The target is the KH-like domain of the GTPase Der from Azorhizobium caulinodans.

Target sequence: TRIPTNPLNRYLQEATDSHPPPAVSGRRVKIRYMTQPKARPPSFVLFCSRPEALPESYLRYITNGLREAFSLPGVPIRLTLREKG

Starting minibinder sequence: QLDVPAMSDATVRRVMFNLYKAIIGDVFSDEDLRETLADESADNLRDIAQDFYDDGDENQIRAMKEAQ

Backbone model:
Amino acid sequence: TRIPTNPLNRYLQEATDSHPPPAVSGRRVKIRYMTQPKARPPSFVLFCSRPEALPESYLRYITNGLREAFSLPGVPIRLTLREKG
Amino acid sequence: QLDVPAMSDATVRRVMFNLYKAIIGDVFSDEDLRETLADESADNLRDIAQDFYDDGDENQIRAMKEAQ
Repeated sequence: TRIPTNPLNRYLQEATDSHPPPAVSGRRVKIRYMTQPKARPPSFVLFCSRPEALPESYLRYITNGLREAFSLPGVPIRLTLREKG
Repeated sequence: QLDVPAMSDATVRRVMFNLYKAIIGDVFSDEDLRETLADESADNLRDIAQDFYDDGDENQIRAMKEAQ
């Protein structure tokens, strides 16, 4: 199932508000938005200010929440990070 | 200079395709990109395009301009 960008980004806003990304080098990583270009396997792109700074535990937090919010059980979720200022 | 609010629906879809191709074309096929963009309204695409034009790096902005 391909999730449209609007509900996807409502989820993303709620997730990042609940558990903000960590500050790295004194600056918090800004999470900008997400889209799902491919449904099988479910493959998402996360746009953020400093992709290299996000720890894998935070990425797992995001993908675990995606699975729960949109009922994606039992399949690997692919998450690609890209910079957006 | 781009005038994103004035773009026609067809133009914003070309602009967004070229932008996504530049950013994530190494991971996703043209078909993937066209399908995900087709699922979005043109007005939402204008909002996204405006955000990239406002904040994008030189390569991202060039990709948008080349699609016009």

All structures and rankings here are computed predictions, not laboratory measurements.

## Mutant 1: positions 22, 27 and 40

The starting binder, the first template, receives leucine in place of both Ala22 and Val27, and aspartate in place of Glu40. Ala22 has no lasting target contact, Val27 grazes target Arg78, Thr80 and Arg82, and Glu40 rests against target Thr5, hydrogen bonding to its side chain and backbone.

The mutant ranks about level with the template, which is retained. Leu22 makes no stable contact, Leu27 meets target Thr80, and binder Thr36 gains a hydrogen bond to target Thr35. Asp40 holds Thr5 but loses the backbone bond. These changes could be individually neutral or could cancel.

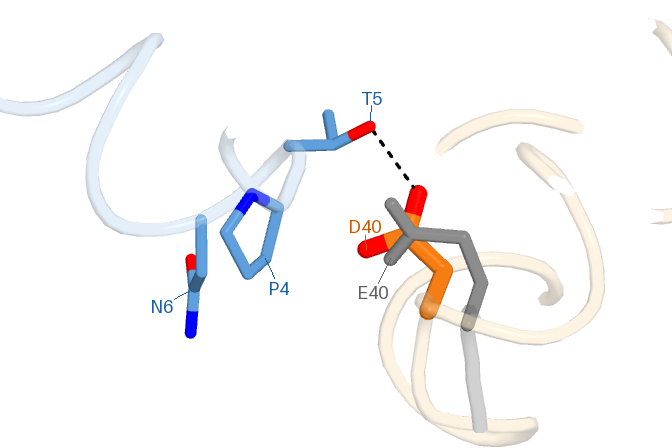
Aspartate (orange) in place of Glu40 (gray), with target Pro4, Thr5 and Asn6 (blue). Dashes in these pictures mark polar contacts in a single prediction; a bond that most other predictions lack is treated as absent in the text.

## Mutant 2: positions 33, 52 and 60

This mutant has phenylalanine in place of Leu33, isoleucine in place of Phe52 and methionine in place of Gln60. Phe52, in helix 3, lies against target Tyr33, Phe47 and Lys84. Gln60 brushes target Glu83, and Leu33 has no regular target partner.

It ranks far lower, and its position on the target is uncertain. Lost aromatic packing at position 52 is a plausible cause, though the replacements cannot be separated.

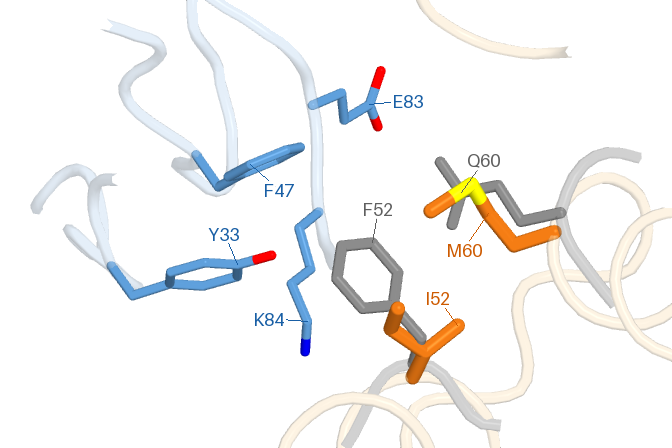
Isoleucine in place of Phe52 and methionine in place of Gln60, overlaid on the template's pose beside target Tyr33, Phe47, Glu83 and Lys84.

## Mutant 3: position 40

Aspartate in place of Glu40, the loop residue bonded to target Thr5, is now the only replacement. The ranking is essentially unchanged, and the template stays. Asp40 keeps the packing and side-chain hydrogen bond without the backbone bond, suggesting that the shorter acid is an adequate substitute.

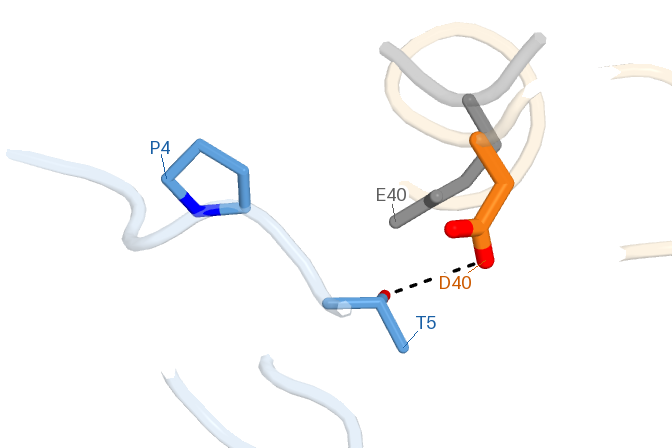
Aspartate in place of Glu40, with target Pro4 and Thr5.

## Mutant 4: position 36

Helix 2 carries glutamate in place of Thr36, which touches target Arg2 and Pro37 and hydrogen bonds to the backbone of target Gln36.

The result ranks lower. Glu36 keeps the Pro37 contact, forms a salt bridge with Arg2 and hydrogen bonds to target Thr35, while binder Asp55 and Gln60 gain bonds to the target backbone. These additions may not repay the loss of the compact threonine and its bond to Gln36.

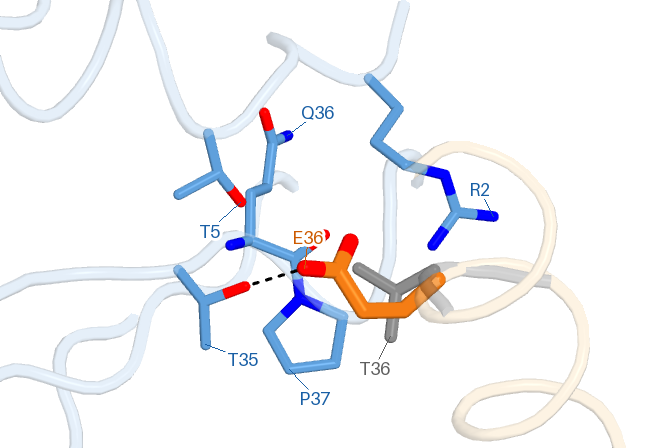
Glutamate in place of Thr36, with target Arg2, Thr35, Gln36 and Pro37.

## Mutant 5: position 22

Leucine in place of Ala22 enlarges a helix 1 residue that has no persistent target contact. This mutant ranks far higher and becomes the template. Leu22 also lacks a target partner, so the contacts do not explain the gain. It may help steady the helix that presents binder Ile23 and Ile24 to the target.

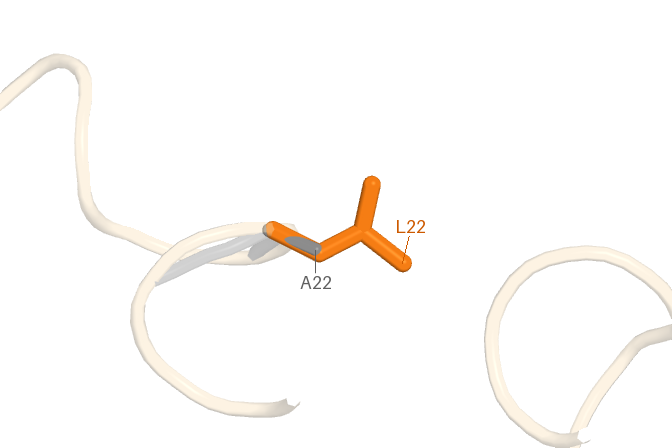
Leucine in place of Ala22, with no target residue close enough to show.

## Mutant 6: position 32

Glutamate in place of Asp32 lengthens a helix 2 side chain that leans on target Lys38. The mutant ranks lower than the template. Glu32 touches both Lys38 and target Pro37, while binder Glu35 trades its salt bridge with target Arg2 for a hydrogen bond from its own backbone. That lost charge pairing may contribute to the drop.

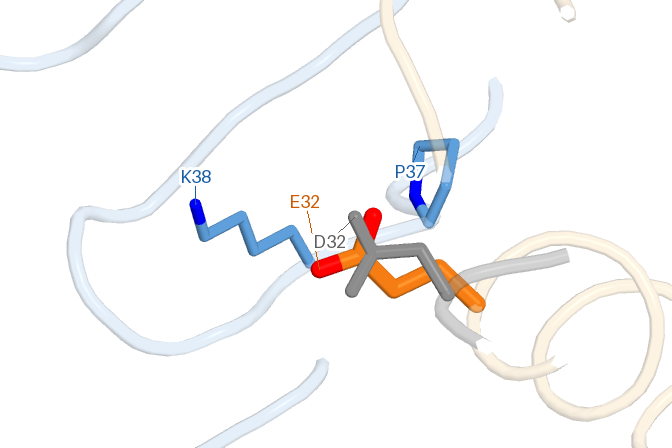
Glutamate in place of Asp32, with target Pro37 and Lys38.

## Mutant 7: position 6

A loop near the binder's N-terminus takes glycine in place of Ala6, which makes no sustained target contact. Ranking higher, this design is the new template. Gly6 does not engage the target either. Glycine's wider range of backbone angles might ease the loop, but the interface offers no explanation.

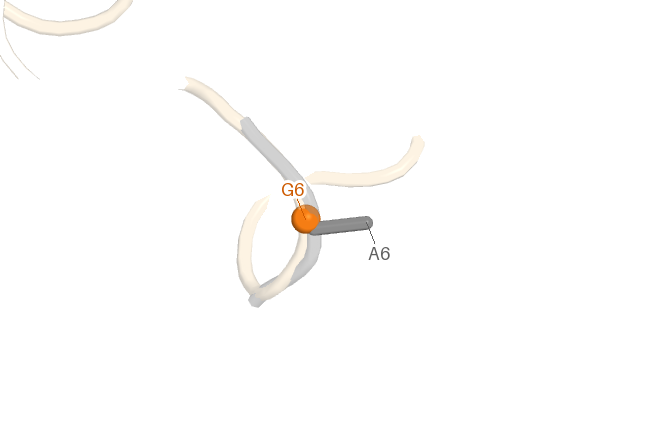
Glycine in place of Ala6, with no target residue near enough to draw.

## Mutant 8: position 27

Leucine in place of Val27 appears alone, at a helix 1 position that skims target Thr80 and Arg82. It ranks far lower, although Leu27 sits more fully against Thr80. The contacts give no clear reason. Such a penalty could, however, have masked the benefit of Leu22 in mutant 1.

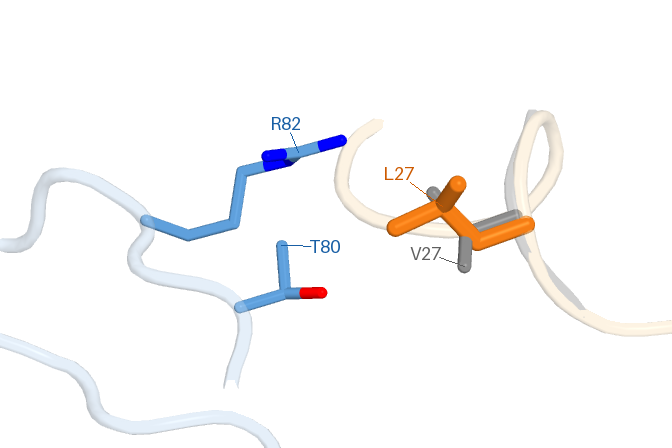
Leucine in place of Val27, with target Thr80 and Arg82.

## Mutant 9: position 32

Here the binder has tryptophan in place of Asp32, the neighbor of target Lys38. The design ranks far lower and yields no reliable bound arrangement. The bulky indole probably fits poorly against the target loop carrying Pro37 and Lys38.

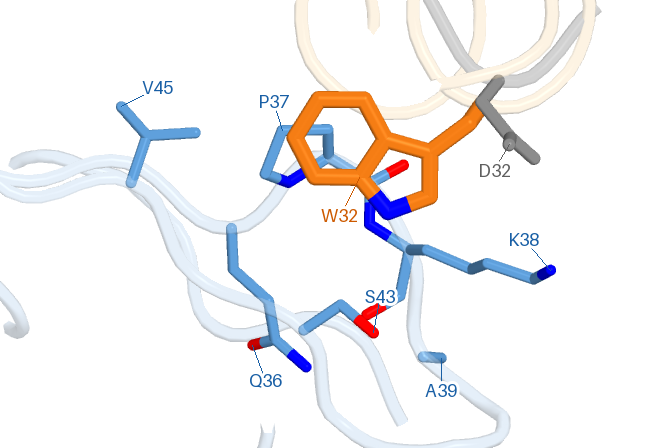
Tryptophan in place of Asp32, overlaid on the template's pose near target Gln36, Pro37, Lys38 and Ser43.

## Mutant 10: positions 39, 40 and 44

The replacements are glycine in place of Asp39, aspartate in place of Glu40 and threonine in place of Asn44. Asp39, ending helix 2, forms a salt bridge with target Arg2. Glu40 bonds to target Thr5, and Asn44, in helix 3, hydrogen bonds to target Asn6.

Together they rank higher, and all three enter the template. Gly39 gives up the salt bridge and only brushes target Pro4. Asp40 bonds to both the side chain and backbone of Thr5, and Thr44 adds packing to the Asn6 bond. The segment may fit better as a whole, but no single replacement can be credited, and Asp40 alone is neutral in mutant 3.

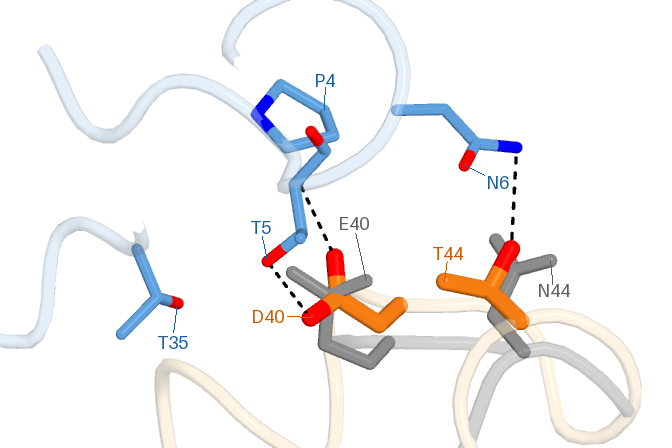
Aspartate in place of Glu40 and threonine in place of Asn44, with target Pro4, Thr5, Asn6 and Thr35.

## Mutant 11: position 32

Glutamine in place of Asp32 removes a negative charge beside target Lys38. The ranking hardly moves, so the template keeps aspartate. Gln32 still lies against Lys38, and the hydrogen bond from binder Thr36 shifts along the target backbone from Gln36 to Pro37. Charge at position 32 appears dispensable.

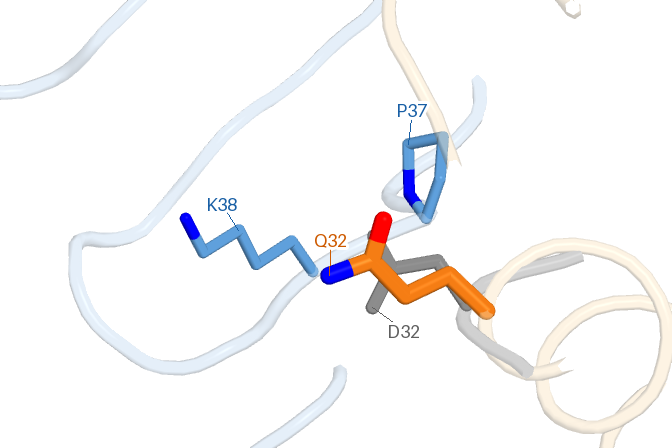
Glutamine in place of Asp32, with target Pro37 and Lys38.

## Mutant 12: positions 26, 35 and 40

This design combines threonine in place of Asp26, methionine in place of Glu35 and lysine in place of Asp40. Asp26 and Glu35 form salt bridges with target Arg82 and Arg2, respectively, and Asp40 bonds to target Thr5.

The combination ranks far lower, with no dependable placement on the target. Removing three acids and adding a positive charge probably suits this basic surface poorly, though each replacement's share is unknown.

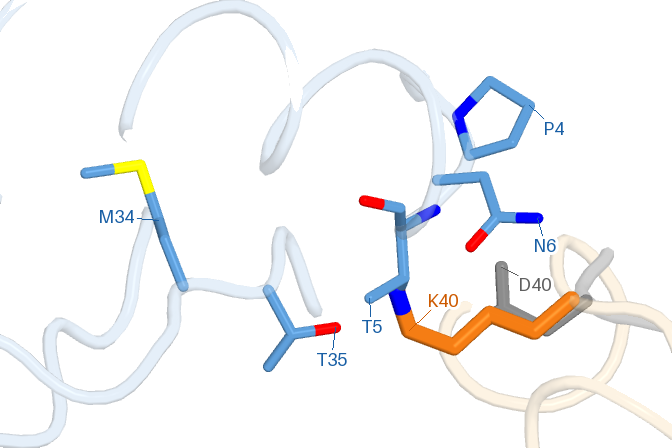
Lysine in place of Asp40, overlaid on the template's pose near target Pro4, Thr5 and Asn6.

## Mutant 13: position 40

Methionine in place of Asp40 puts a nonpolar side chain where the carboxylate accepts hydrogen bonds from target Thr5.

This replacement alone ranks far lower. Met40 touches Thr5 without bonding to it. Despite some new contacts elsewhere, binder Thr36, Thr44 and Asp55 lose polar links to target Gln36, Asn6 and Arg32, respectively. Since both aspartate and glutamate serve at position 40, a good hydrogen bond acceptor likely anchors this loop.

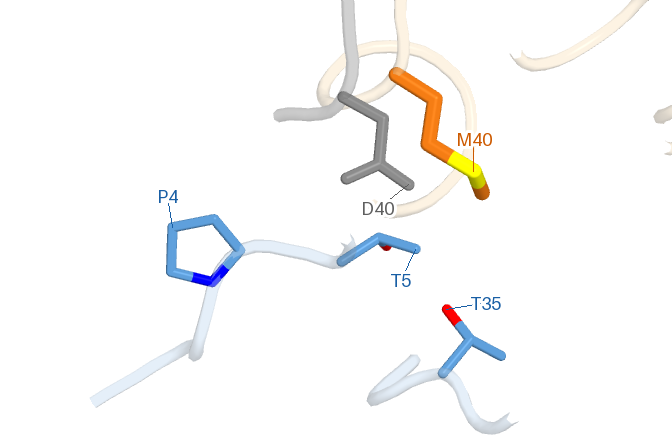
Methionine in place of Asp40, with target Pro4, Thr5 and Thr35.

## Mutant 14: positions 27, 32 and 35

The binder takes leucine in place of Val27, glutamate in place of Asp32 and arginine in place of Glu35. Val27 lightly touches target Thr80 and Arg82, Asp32 contacts target Lys38, and Glu35 pairs with target Arg2.

Mutant and template rank about equally, and nothing is carried forward. Leu27 meets Thr80, Glu32 forms a salt bridge with Lys38, and Arg35 finds no lasting partner. Among other shifts, binder Tyr20 gains packing against target Tyr33. Leu27 and Glu32 each rank lower alone on earlier templates, so their effects seem to depend on the surrounding sequence.

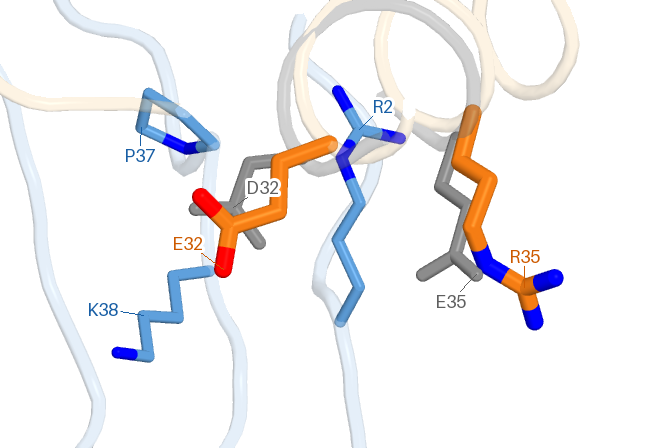
Glutamate in place of Asp32 and arginine in place of Glu35, with target Arg2, Pro37 and Lys38.

## Mutant 15: position 28

The loop after helix 1 has aspartate in place of Phe28, whose ring nestles among target Pro37, Lys38, Ser43 and Val45. The mutant ranks far lower, and the complex cannot be modelled with confidence. A small charged group probably leaves this largely nonpolar patch unfilled and is costly to bury.

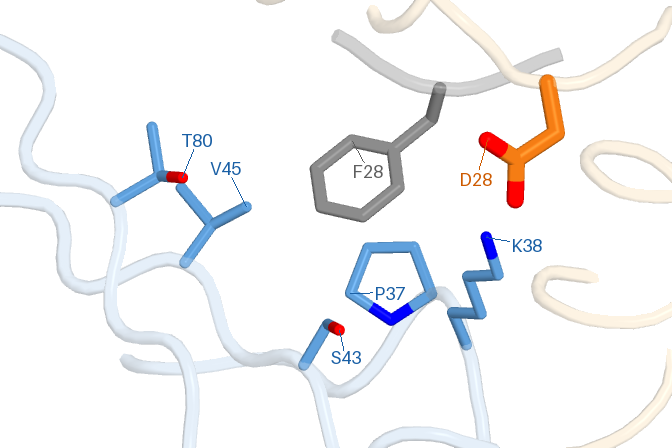
Aspartate in place of Phe28, overlaid on the template's pose among target Pro37, Lys38, Ser43 and Val45.

## Mutant 16: position 51

Helix 3 receives methionine in place of Asp51, which forms salt bridges with target Arg32 and Lys84 and bonds to Lys84 through its own backbone. A lower ranking follows. Met51 settles against target Tyr33, and binder Thr44 loses its hydrogen bond to target Asn6. The added packing apparently fails to make up for the polar contacts.

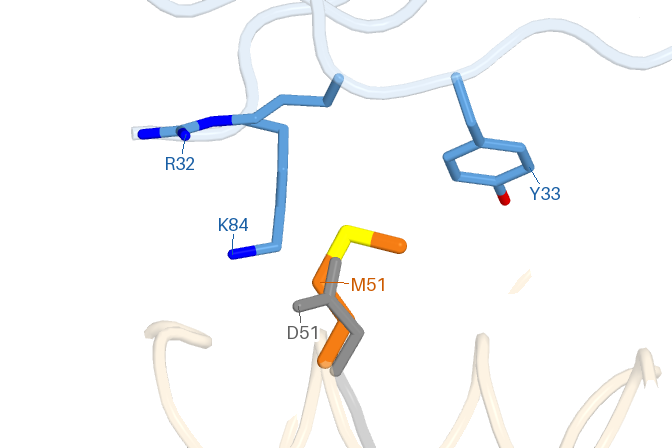
Methionine in place of Asp51, with target Arg32, Tyr33 and Lys84.

## Mutant 17: positions 44, 52 and 55

Helix 3 now carries arginine in place of Thr44, aspartate in place of Phe52 and tryptophan in place of Asp55. Thr44 bonds to target Asn6, Phe52 contacts target Tyr33, Phe47 and Lys84, and Asp55 pairs with target Arg32 and Lys84.

This set ranks far lower. Arg44 still bonds to Asn6, Asp52 makes polar contacts with Tyr33 and Lys84, and Trp55 only grazes Arg32 and target Gly85. Binder Asp51 loses its salt bridges, and binder Tyr20 its bond to Tyr33. Losses of aromatic packing and charge pairing may both contribute.

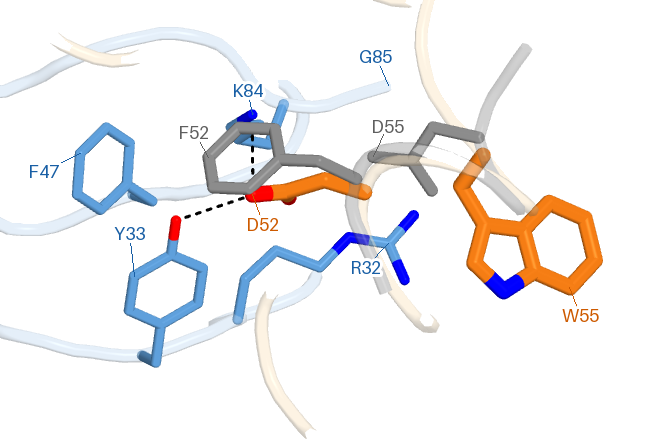
Tryptophan in place of Asp55 and aspartate in place of Phe52, with target Arg32, Tyr33, Phe47 and Lys84.

## Mutant 18: positions 22, 27 and 32

Alanine in place of Leu22 accompanies glutamate in place of both Val27 and Asp32. Leu22 has no regular target contact, Val27 skims target Thr80 and Arg82, and Asp32 rests on target Lys38.

The mutant ranks far lower, even though Glu27 and Glu32 form salt bridges with Arg82 and Lys38, respectively. Given mutant 5, losing Leu22 is a likely contributor, but either glutamate may also carry a cost.

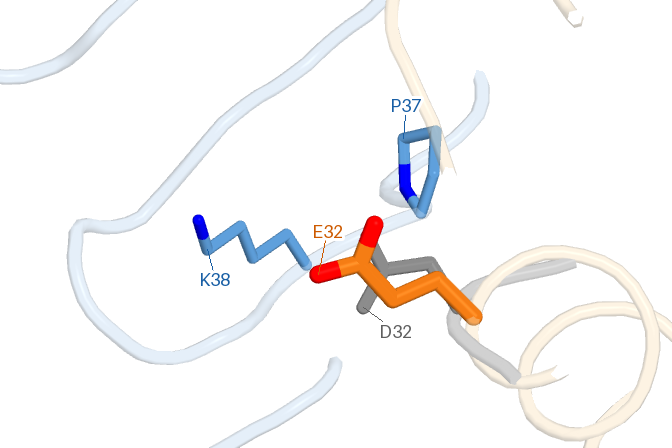
Glutamate in place of Asp32, with target Pro37 and Lys38.

## The resulting design

Mutant 10 is the best overall, ranking far higher than the start with a confidently predicted interface. It carries Leu22 from mutant 5, Gly6 from mutant 7, and its own Gly39, Asp40 and Thr44.

Final sequence: QLDVPGMSDATVRRVMFNLYKLIIGDVFSDEDLRETLAGDSADTLRDIAQDFYDDGDENQIRAMKEAQ

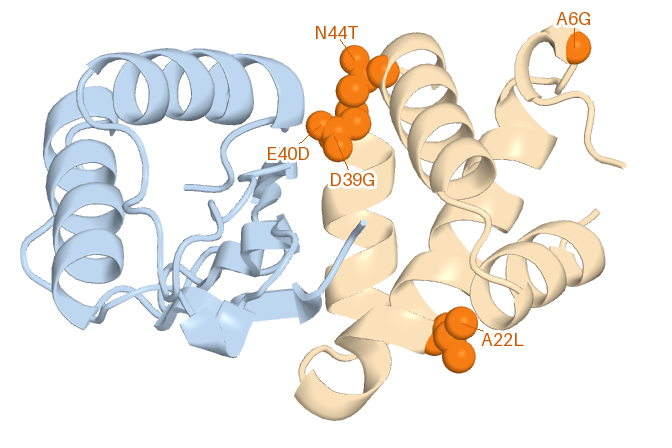
The final complex, with the target pale blue, the binder pale orange and side chains that differ from the start as orange spheres.

## What the predictions favor

The predictions favor a hydrophobic center. Binder Phe28 covers target Pro37 and Val45, and binder Phe52 meets target Tyr33 and Phe47, although Phe52 is replaced only in combinations. Binder Tyr20, Ile23, Ile24 and Ile48 complete this modelled surface but are untested.

Around that center, the favored contacts are polar. They include an acid at binder position 40 to accept hydrogen bonds from target Thr5, a compact threonine at 36 beside target Gln36, and aspartate at 51 facing target Arg32 and Lys84. Support is less direct for binder Thr44 against target Asn6, and for the binder acids at 26, 35 and 55. Binder position 32 accepts aspartate or glutamine. Away from the interface, binder Leu22 and Gly6 are preferred, possibly through effects on the fold.

The predictions argue against aspartate at binder position 28, tryptophan at 32, glutamate at 36, and methionine at 40 or 51. Leucine at 27 and glutamate at 32 are also disfavored as single replacements. Extra salt bridges or packing do not reliably raise the ranking, so preserving the existing aromatic and polar anchors is expected to matter more than adding contacts.